The starting design was an 83-residue helical minibinder, modelled against a shikimate kinase from Eubacteriales.

Target sequence: MSKKNVILIGFMGCGKTTVGRELAKKLNFRFIDTDYMVQKEESKSVEKIFDVFGEQYFREIEKNVCYKASNFKNCVISTGGGIIKHEENIANLRKTGIIIYLRATPERIYENLKYDNRRPLLKNKDKFQAICDLLDKRVHLYEKYADITIDINDNSPFILAKIIKNNVKSIL

Starting binder sequence: MSDEEITEEELEQAKKDLEKLDAGNDSFFVKFFNNPRFRQAVIKVLAKDPELFAKFLERFEDFTDNEFLQNLFFDALDEELKK

Backbone model:
């Protein structure tokens, strides 16, 4: 079965949205964010959906979005936070998508989450350690699910998108 | 900013709610994102309690990967830590 989509997974702050948009441009694909799809289907923000209907309802809509997205073609799909916790979501996306893990160091993740360049994490060792510990717990899931792992290192989103395109070109 | 307006009672309630966070409690995050005073109280507790911070971070990472929500949380936390 040929793969029609590219699926981005990774820890918070790894750049899924930014790299995904750039990759979609390079592939002439649509860019889709699963949280955005949920908001469009419900005509409500994620916050409003949780407020009115609760998390269980949000997760059911999220599952439906993953199922619908698996029937799309020529999409780069950035995944929401809870998607990798439910193997059914991954199984659906994998039917037509190549799963790419964007792997980043804890330092890089924290820098991406903060944008201001002052690096307050150096003043907050316990917060940085909590990020490291959580990432360590999650790495095995990302690596288990990934078809291809790409280290983000110091590369720009433009360079990362080029690397990913070269890795997936023969498979699409 | 309005840190002086958060009462001791609000801080204690935020701490209790964080301690209960272990079990798929979607009402916590609904309140967190929709109630600025509750969010502010939670942030003040998280800034001072490493164990509760680690617990919150794990559940938050599971909850959503939405960049807007992530920025809202980390910006508020950073602002509190500067004090």
């Amino acid at each position: 079965m040929s793969k029609k989509n590219v699926i981005l997974i990774g820890f918070m702050g790894c750049g899924k949205t930014t790299v995904g948009r750039e990759l979609a441009k390079k592939l002439n694909f649509r860019f889709i964010d699963t949280d955005y799809m949920v908001q469009k289907e419900e005509s409500k923000s994620v916050e409003k959906i949780f407020d009115v209907f609760g998390e269980q309802y949000f997760r059911e809509i999220e599952k439906n979005v993953c199922y619908k997205a698996s029937n799309f073609k020529n999409c780069v799909i950035s995944t929401g936070g809870g998607i990798i916790k439910h193997e059914e979501n991954i199984a659906n996306l994998r039917k037509t998508g190549i799963i790419i893990y964007l792997r980043a160091t804890p330092e890089r993740i924290y820098e991406n989450l903060k944008y201001d360049n002052r690096r307050p994490l150096l003043k907050n060792k316990d917060k940085f350690q909590a990020i490291c510990d959580l990432l360590d717990k999650r790495v095995h899931l990302y690596e288990k699910y990934a078809d291809i792992t790409i280290d983000i290192n110091d590369n720009s989103p433009f360079i990362l998108a080029k690397i990913i395109k070269n890795n997936v070109k023969s498979i699409l | 900013m309005s840190d002086e307006e958060i009462t001791e009672e609000e801080l204690e309630q935020a701490k209790k709610d964080l301690e209960k966070l272990d079990a798929g409690n979607d009402s916590f995050f609904v309140k967190f994102f929709n109630n600025p005073r509750f969010r502010q109280a939670v942030i003040k507790v998280l800034a001072k309690d490493p164990e509760l911070f680690a617990k919150f971070l794990e559940r938050f990472e599971d909850f959503t990967d939405n960049e807007f929500l992530q920025n809202l949380f980390f910006d508020a936390l950073d602002e509190e830590l500067k004090k």

The binder's fourth helix made most of the contacts. Its F53, L57 and F60 lay along a largely nonpolar strip formed by target M12, A130, I131, L134 and the stem of K127, while its acidic E58, E61 and D62 met a basic patch comprising target K85, K137 and R138. On the flanks, the fifth helix reached target L113 and P120, and the second helix touched target D51. All structures and binding changes described here were computed, not measured. Each mutant was compared with the template, meaning the best design up to that point.

In this binder, D65→S was predicted to boost binding. The aspartate, in the loop after the fourth helix, had formed a salt bridge with target K16. Serine instead hydrogen-bonded to target D35 and packed against G80, while binder T64 lost its own bond to D35. A small, neutral hydroxyl probably suited this spot beside a target carboxylate better than a negative charge did. The mutant became the template.

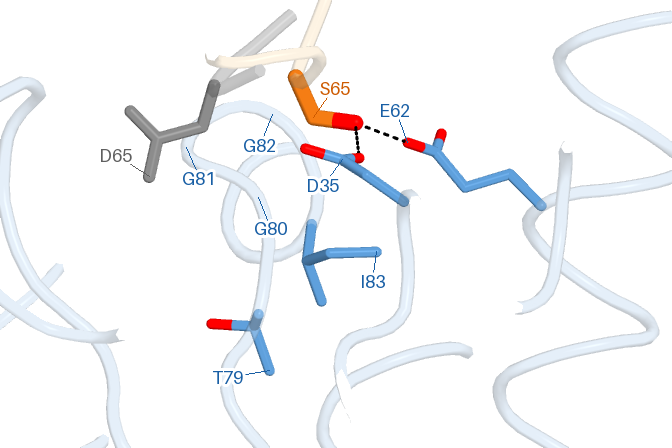
D65→S near target D35 and G80, with the old side chain in gray, the new one in orange and target residues in blue. In every panel, a dashed line is a polar contact in that particular model; the text follows the consensus of the predictions, so the two can differ.

Versus the template, the E67→S mutant was probably the weaker binder. Binder E67, in the fifth helix, had hydrogen-bonded to target D35 through the backbone, whereas serine kept no stable contact. The pose shifted, and binder S65 left target G80. The longer residue may have helped to seat this end of the helix, and it was retained.

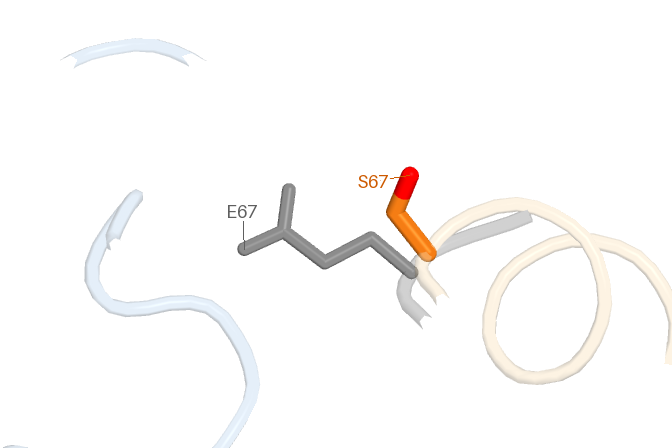
E67→S, with the old binder laid onto the new pose and no target residue close enough to draw.

After F53→T + L69→F, the binder was expected to hold the target far more loosely, and it could not be placed reliably. Binder F53 had rested on target K127 and A130, and L69, in the fifth helix, on target V46. Removing a ring at one site or adding one at the other could have been responsible. Neither substitution was kept.

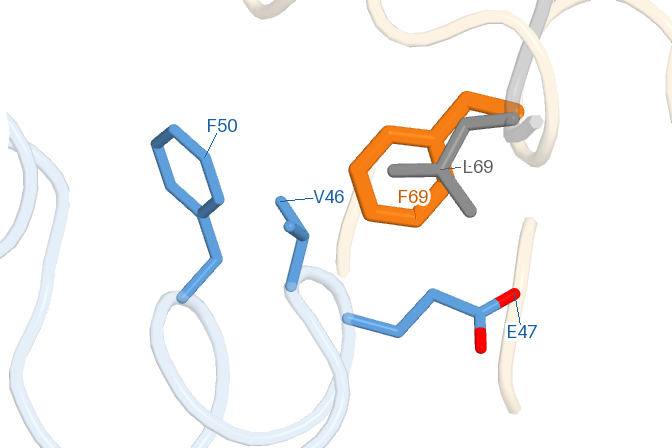
L69→F, shown with target V46, E47 and F50.

The predicted effect of D62→E + F74→H on target engagement was a large reduction, with no dependable model of the complex. Binder D62 had paired with target K85 and R138, and F74 had nestled against target M12, L113 and L121. A longer acid might have misaligned the charges, or a polar ring might have suited those greasy neighbours poorly. The template was unchanged.

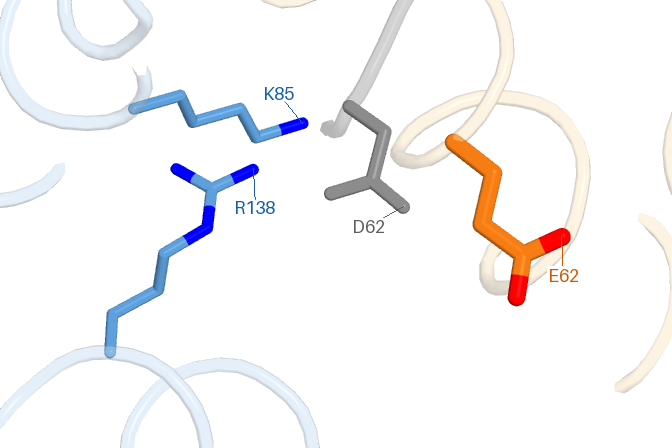
D62→E, shown with target K85 and R138.

Introduced into this binder, E58→Y + T64→F was a major setback for predicted binding and left the pose uncertain. Binder E58 had packed on target L134 and formed a salt bridge with K137, which tyrosine could not reproduce. Loop residue T64 had no persistent contact, but phenylalanine added considerable bulk there. The pair was discarded with its effects unresolved.

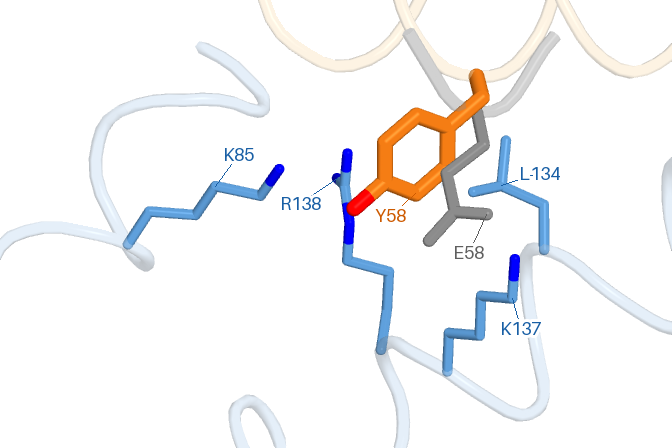
E58→Y, shown with target K85, L134, K137 and R138.

F53→M + F68→P sharply reduced predicted binding, and no convincing pose emerged. Methionine replaced the flat ring lying on target K127 and A130 with a flexible chain. Binder F68 had no regular contact with the target, but proline could have distorted the fifth helix. Either explanation was plausible, and both phenylalanines stayed.

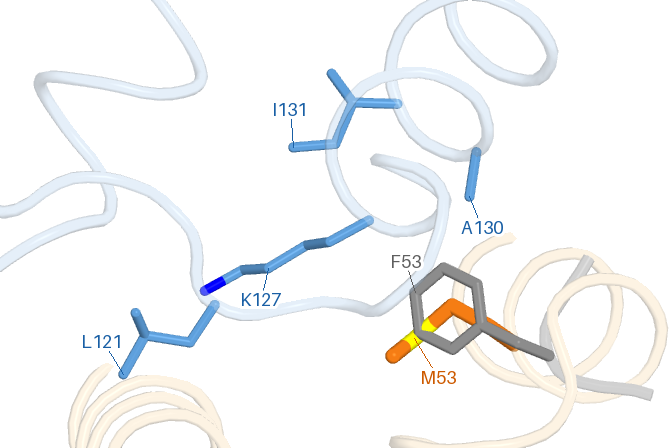
F53→M, shown with target L121, K127, A130 and I131.

Against the template, L57→M was probably the weaker binder. Leucine had packed against target A130, I131 and L134, whereas methionine touched M12 and I131 and lost A130 and L134. Both side chains are hydrophobic, so the branched shape of leucine seemed to matter, and it was kept.

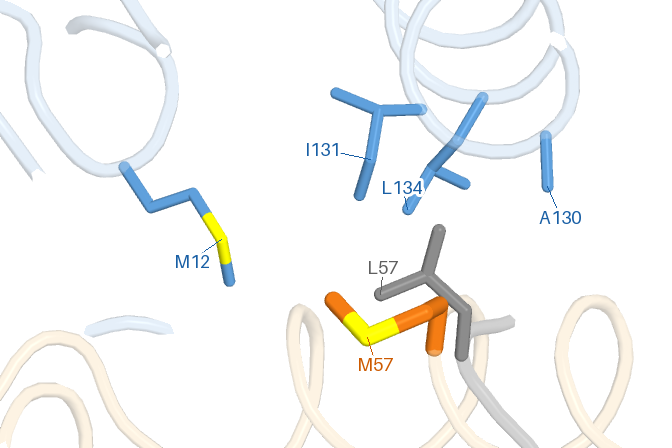
L57→M among target M12, A130, I131 and L134.

After N71→H, the binder was predicted to grip the target more tightly. The asparagine, in the fifth helix, had only grazed target L113. Histidine packed against target L113 and K114 and hydrogen-bonded to the backbone of N112, plausibly because its ring offered both a broad surface and polar atoms. The pose also shifted, bringing binder V30 against target E47 and D51 and drawing binder L81 and K82 off target P120. This mutant became the template.

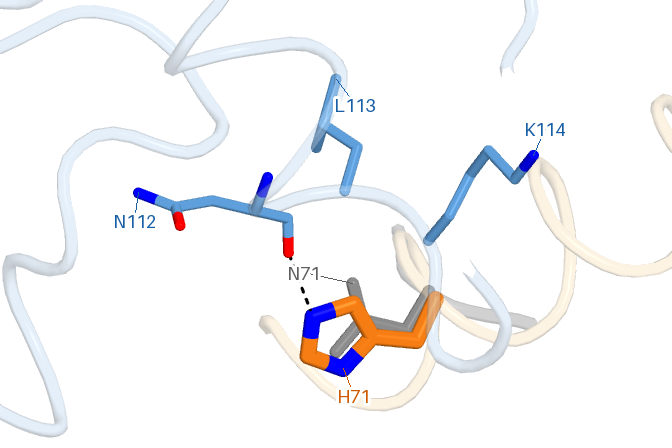
N71→H near target N112, L113 and K114, with the old binder laid onto the new pose.

With L57→S + L69→F, computed target engagement fell steeply and the binder had no well-defined position. In this template, binder L57 contacted target M12, A130, I131 and L134, while L69 merely brushed target E47. Serine would have left that hydrophobic patch poorly covered, but L69→F had also appeared in an earlier unfavourable pair and was never tested alone. Both substitutions were dropped.

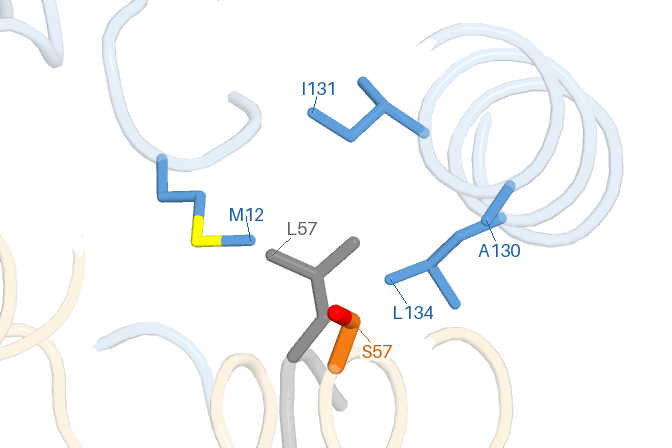
L57→S, shown with target M12, A130, I131 and L134.

E58→P was a setback for predicted binding. Proline still packed on target L134 and made a backbone hydrogen bond to R138, but the glutamate's salt bridges to target K137 and R138 were gone. Lost charge pairing, strain in the fourth helix, or both might have accounted for the result. The glutamate remained.

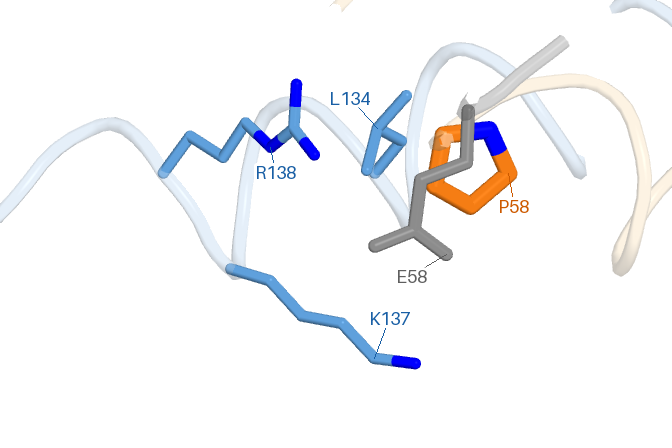
E58→P beside target L134, K137 and R138.

In this binder, F53→R greatly reduced predicted binding, leaving no trustworthy pose. Arginine put a positive charge where the ring had lain against target K127 and A130. This substitution stood alone, so it showed that position 53 was itself sensitive. Together with the threonine and methionine mutants, it suggested a need for a rigid, nonpolar face, and F53 was retained.

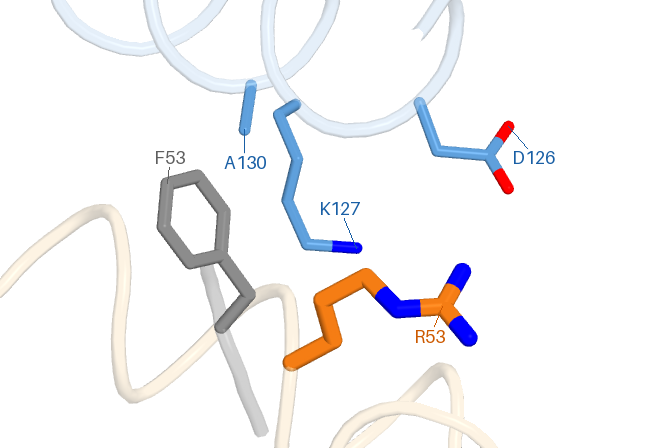
F53→R near target D126, K127 and A130, with the mutant laid onto the earlier design's pose.

Versus the template, V30→E was probably the stronger binder. Valine, in the second helix, had packed on target E47 and D51. Glutamate kept those contacts and reached target K48, while binder S65 regained target G80. The longer reach towards a lysine may have helped, but the new charge also lay close to the acidic E47, so the contacts explained the gain only partly. The substitution was carried forward.

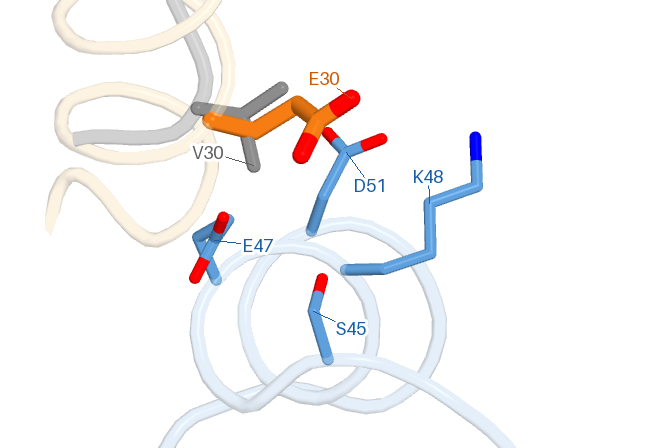
V30→E, shown with target S45, E47, K48 and D51.

After P50→D + L69→K, the binder was expected to hold the target more firmly. At the start of the fourth helix, aspartate preserved the proline's packing on target D126 and added a salt bridge to K127, despite the like charge of D126. Binder K69 paired with target E47, where leucine had made no lasting contact. Each supplied a complementary charge, so neither could be credited alone. Both entered the template.

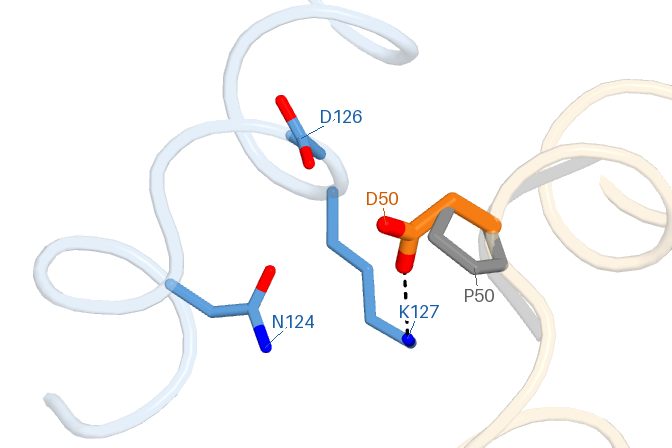
P50→D, shown with target N124, D126 and K127.

The modelled effect of D75→E + L77→V was to reduce target engagement. Binder D75 had packed on target K114 and Y115 and hydrogen-bonded to the Y115 backbone, whereas glutamate scarcely reached K114. Valine lost the faint contact of L77 with target L121, and binder H71 no longer packed on target L113. The fifth helix appeared to fit less closely, although the cause could not be assigned to one substitution. The pair was rejected.

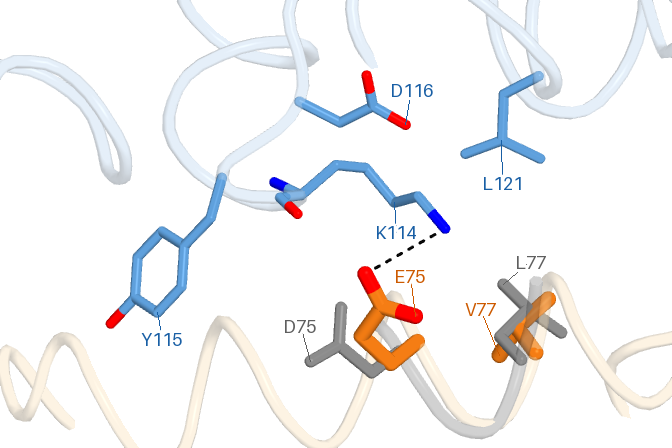
D75→E + L77→V near target K114, Y115, D116 and L121.

Introduced into this template, D50→Q was a step back for predicted binding. Glutamine hydrogen-bonded to target K127 and the backbone of D126, but gave up the salt bridge to K127. Pairing with the lysine was apparently worth more than relief from the neighbouring acid, and the aspartate stayed.

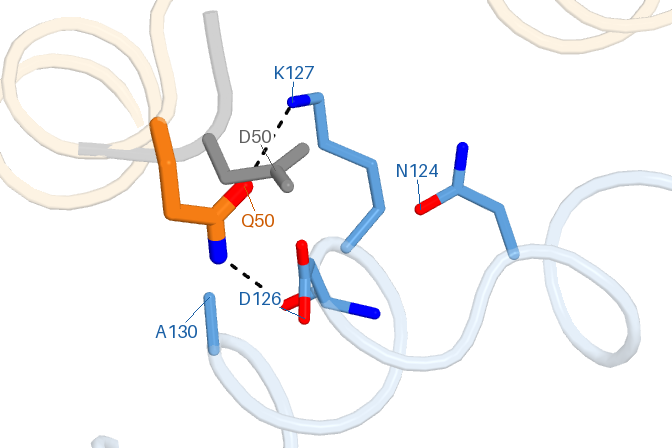
D50→Q, shown with target N124, D126, K127 and A130.

E61→A left predicted binding essentially unaltered. Binder E61 had packed on target F11, M12 and L134, hydrogen-bonded to the M12 backbone and formed a salt bridge with R138. Alanine retained only the packing on M12, and binder E58 lost its salt bridges as well. The contacts did not explain why so much could be lost at so little cost. The template kept E61.

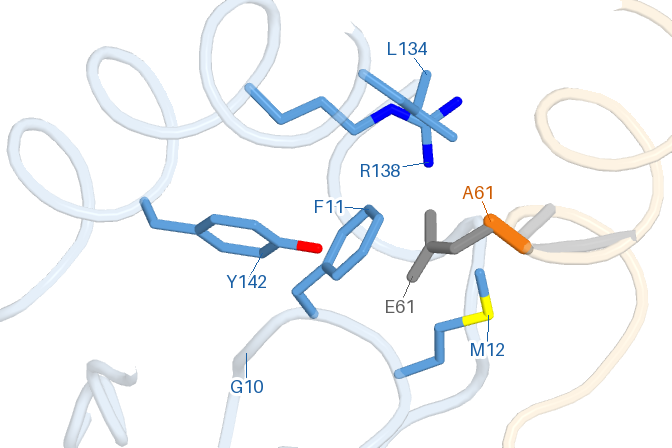
E61→A, shown with target F11, M12, L134, R138 and Y142.

Compared with the template, S27→A was probably the weaker binder. The serine, in the second helix, had hydrogen-bonded to target D51, which alanine hardly touched. Binder F28 and F29 gained backbone bonds to D51, but binder E30 lost its packing on target E47 and D51. The hydroxyl seemed to position this part of the helix, and it was retained.

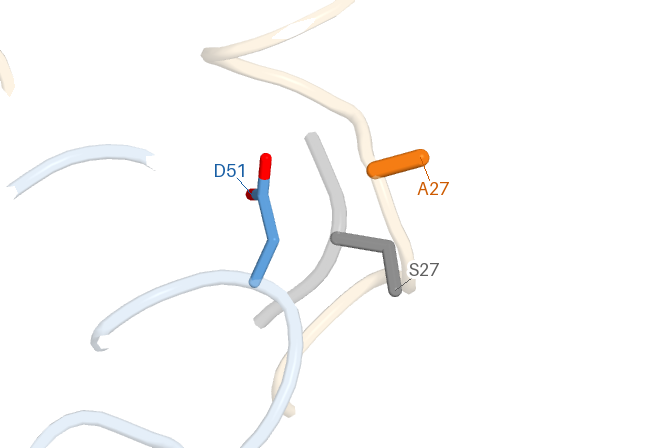
S27→A beside target D51.

The best design overall therefore carried V30→E + P50→D + D65→S + L69→K + N71→H. It was predicted to bind far better than the starting design, with a confidently modelled interface.

Final binder sequence: MSDEEITEEELEQAKKDLEKLDAGNDSFFEKFFNNPRFRQAVIKVLAKDDELFAKFLERFEDFTSNEFKQHLFFDALDEELKK

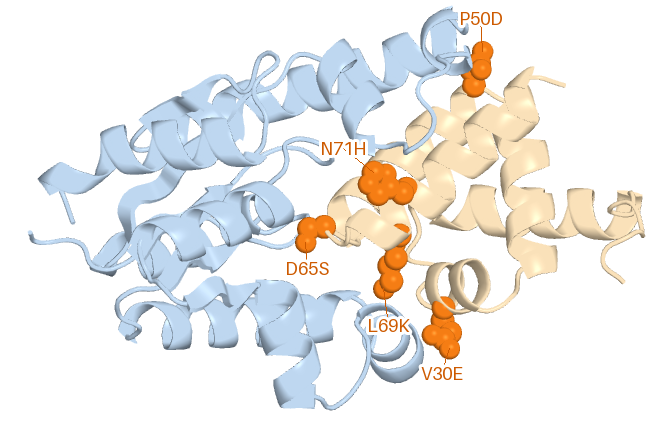
The final complex, with the target in pale blue, the binder in pale orange and side chains that differ from the start as orange spheres.

Taken together, the predictions favoured a closely fitted hydrophobic centre, with an aromatic ring at binder position 53 against target K127 and A130 and a branched leucine at 57 against target M12, A130, I131 and L134. Binder F74 extended this surface, although it was only tested in a pair. Around the centre, they favoured acids at binder 50 and 58, facing target K127 and the K137/R138 patch. On less direct evidence, they also favoured short acids at binder 62 and 75 and a lysine at 69 opposite target E47.

At the margins, the preferred binder residues were serines at 27 and 65, offering hydroxyls to target D51 and D35, histidine at 71 against the target's L113 and K114, and glutamate at 30 and 67. Binder position 61 tolerated alanine despite the glutamate's extensive contacts. The predictions argued against shrinking, charging or reshaping the central hydrophobic residues, placing proline within the contacting helices, and removing the acid at 50 or 58.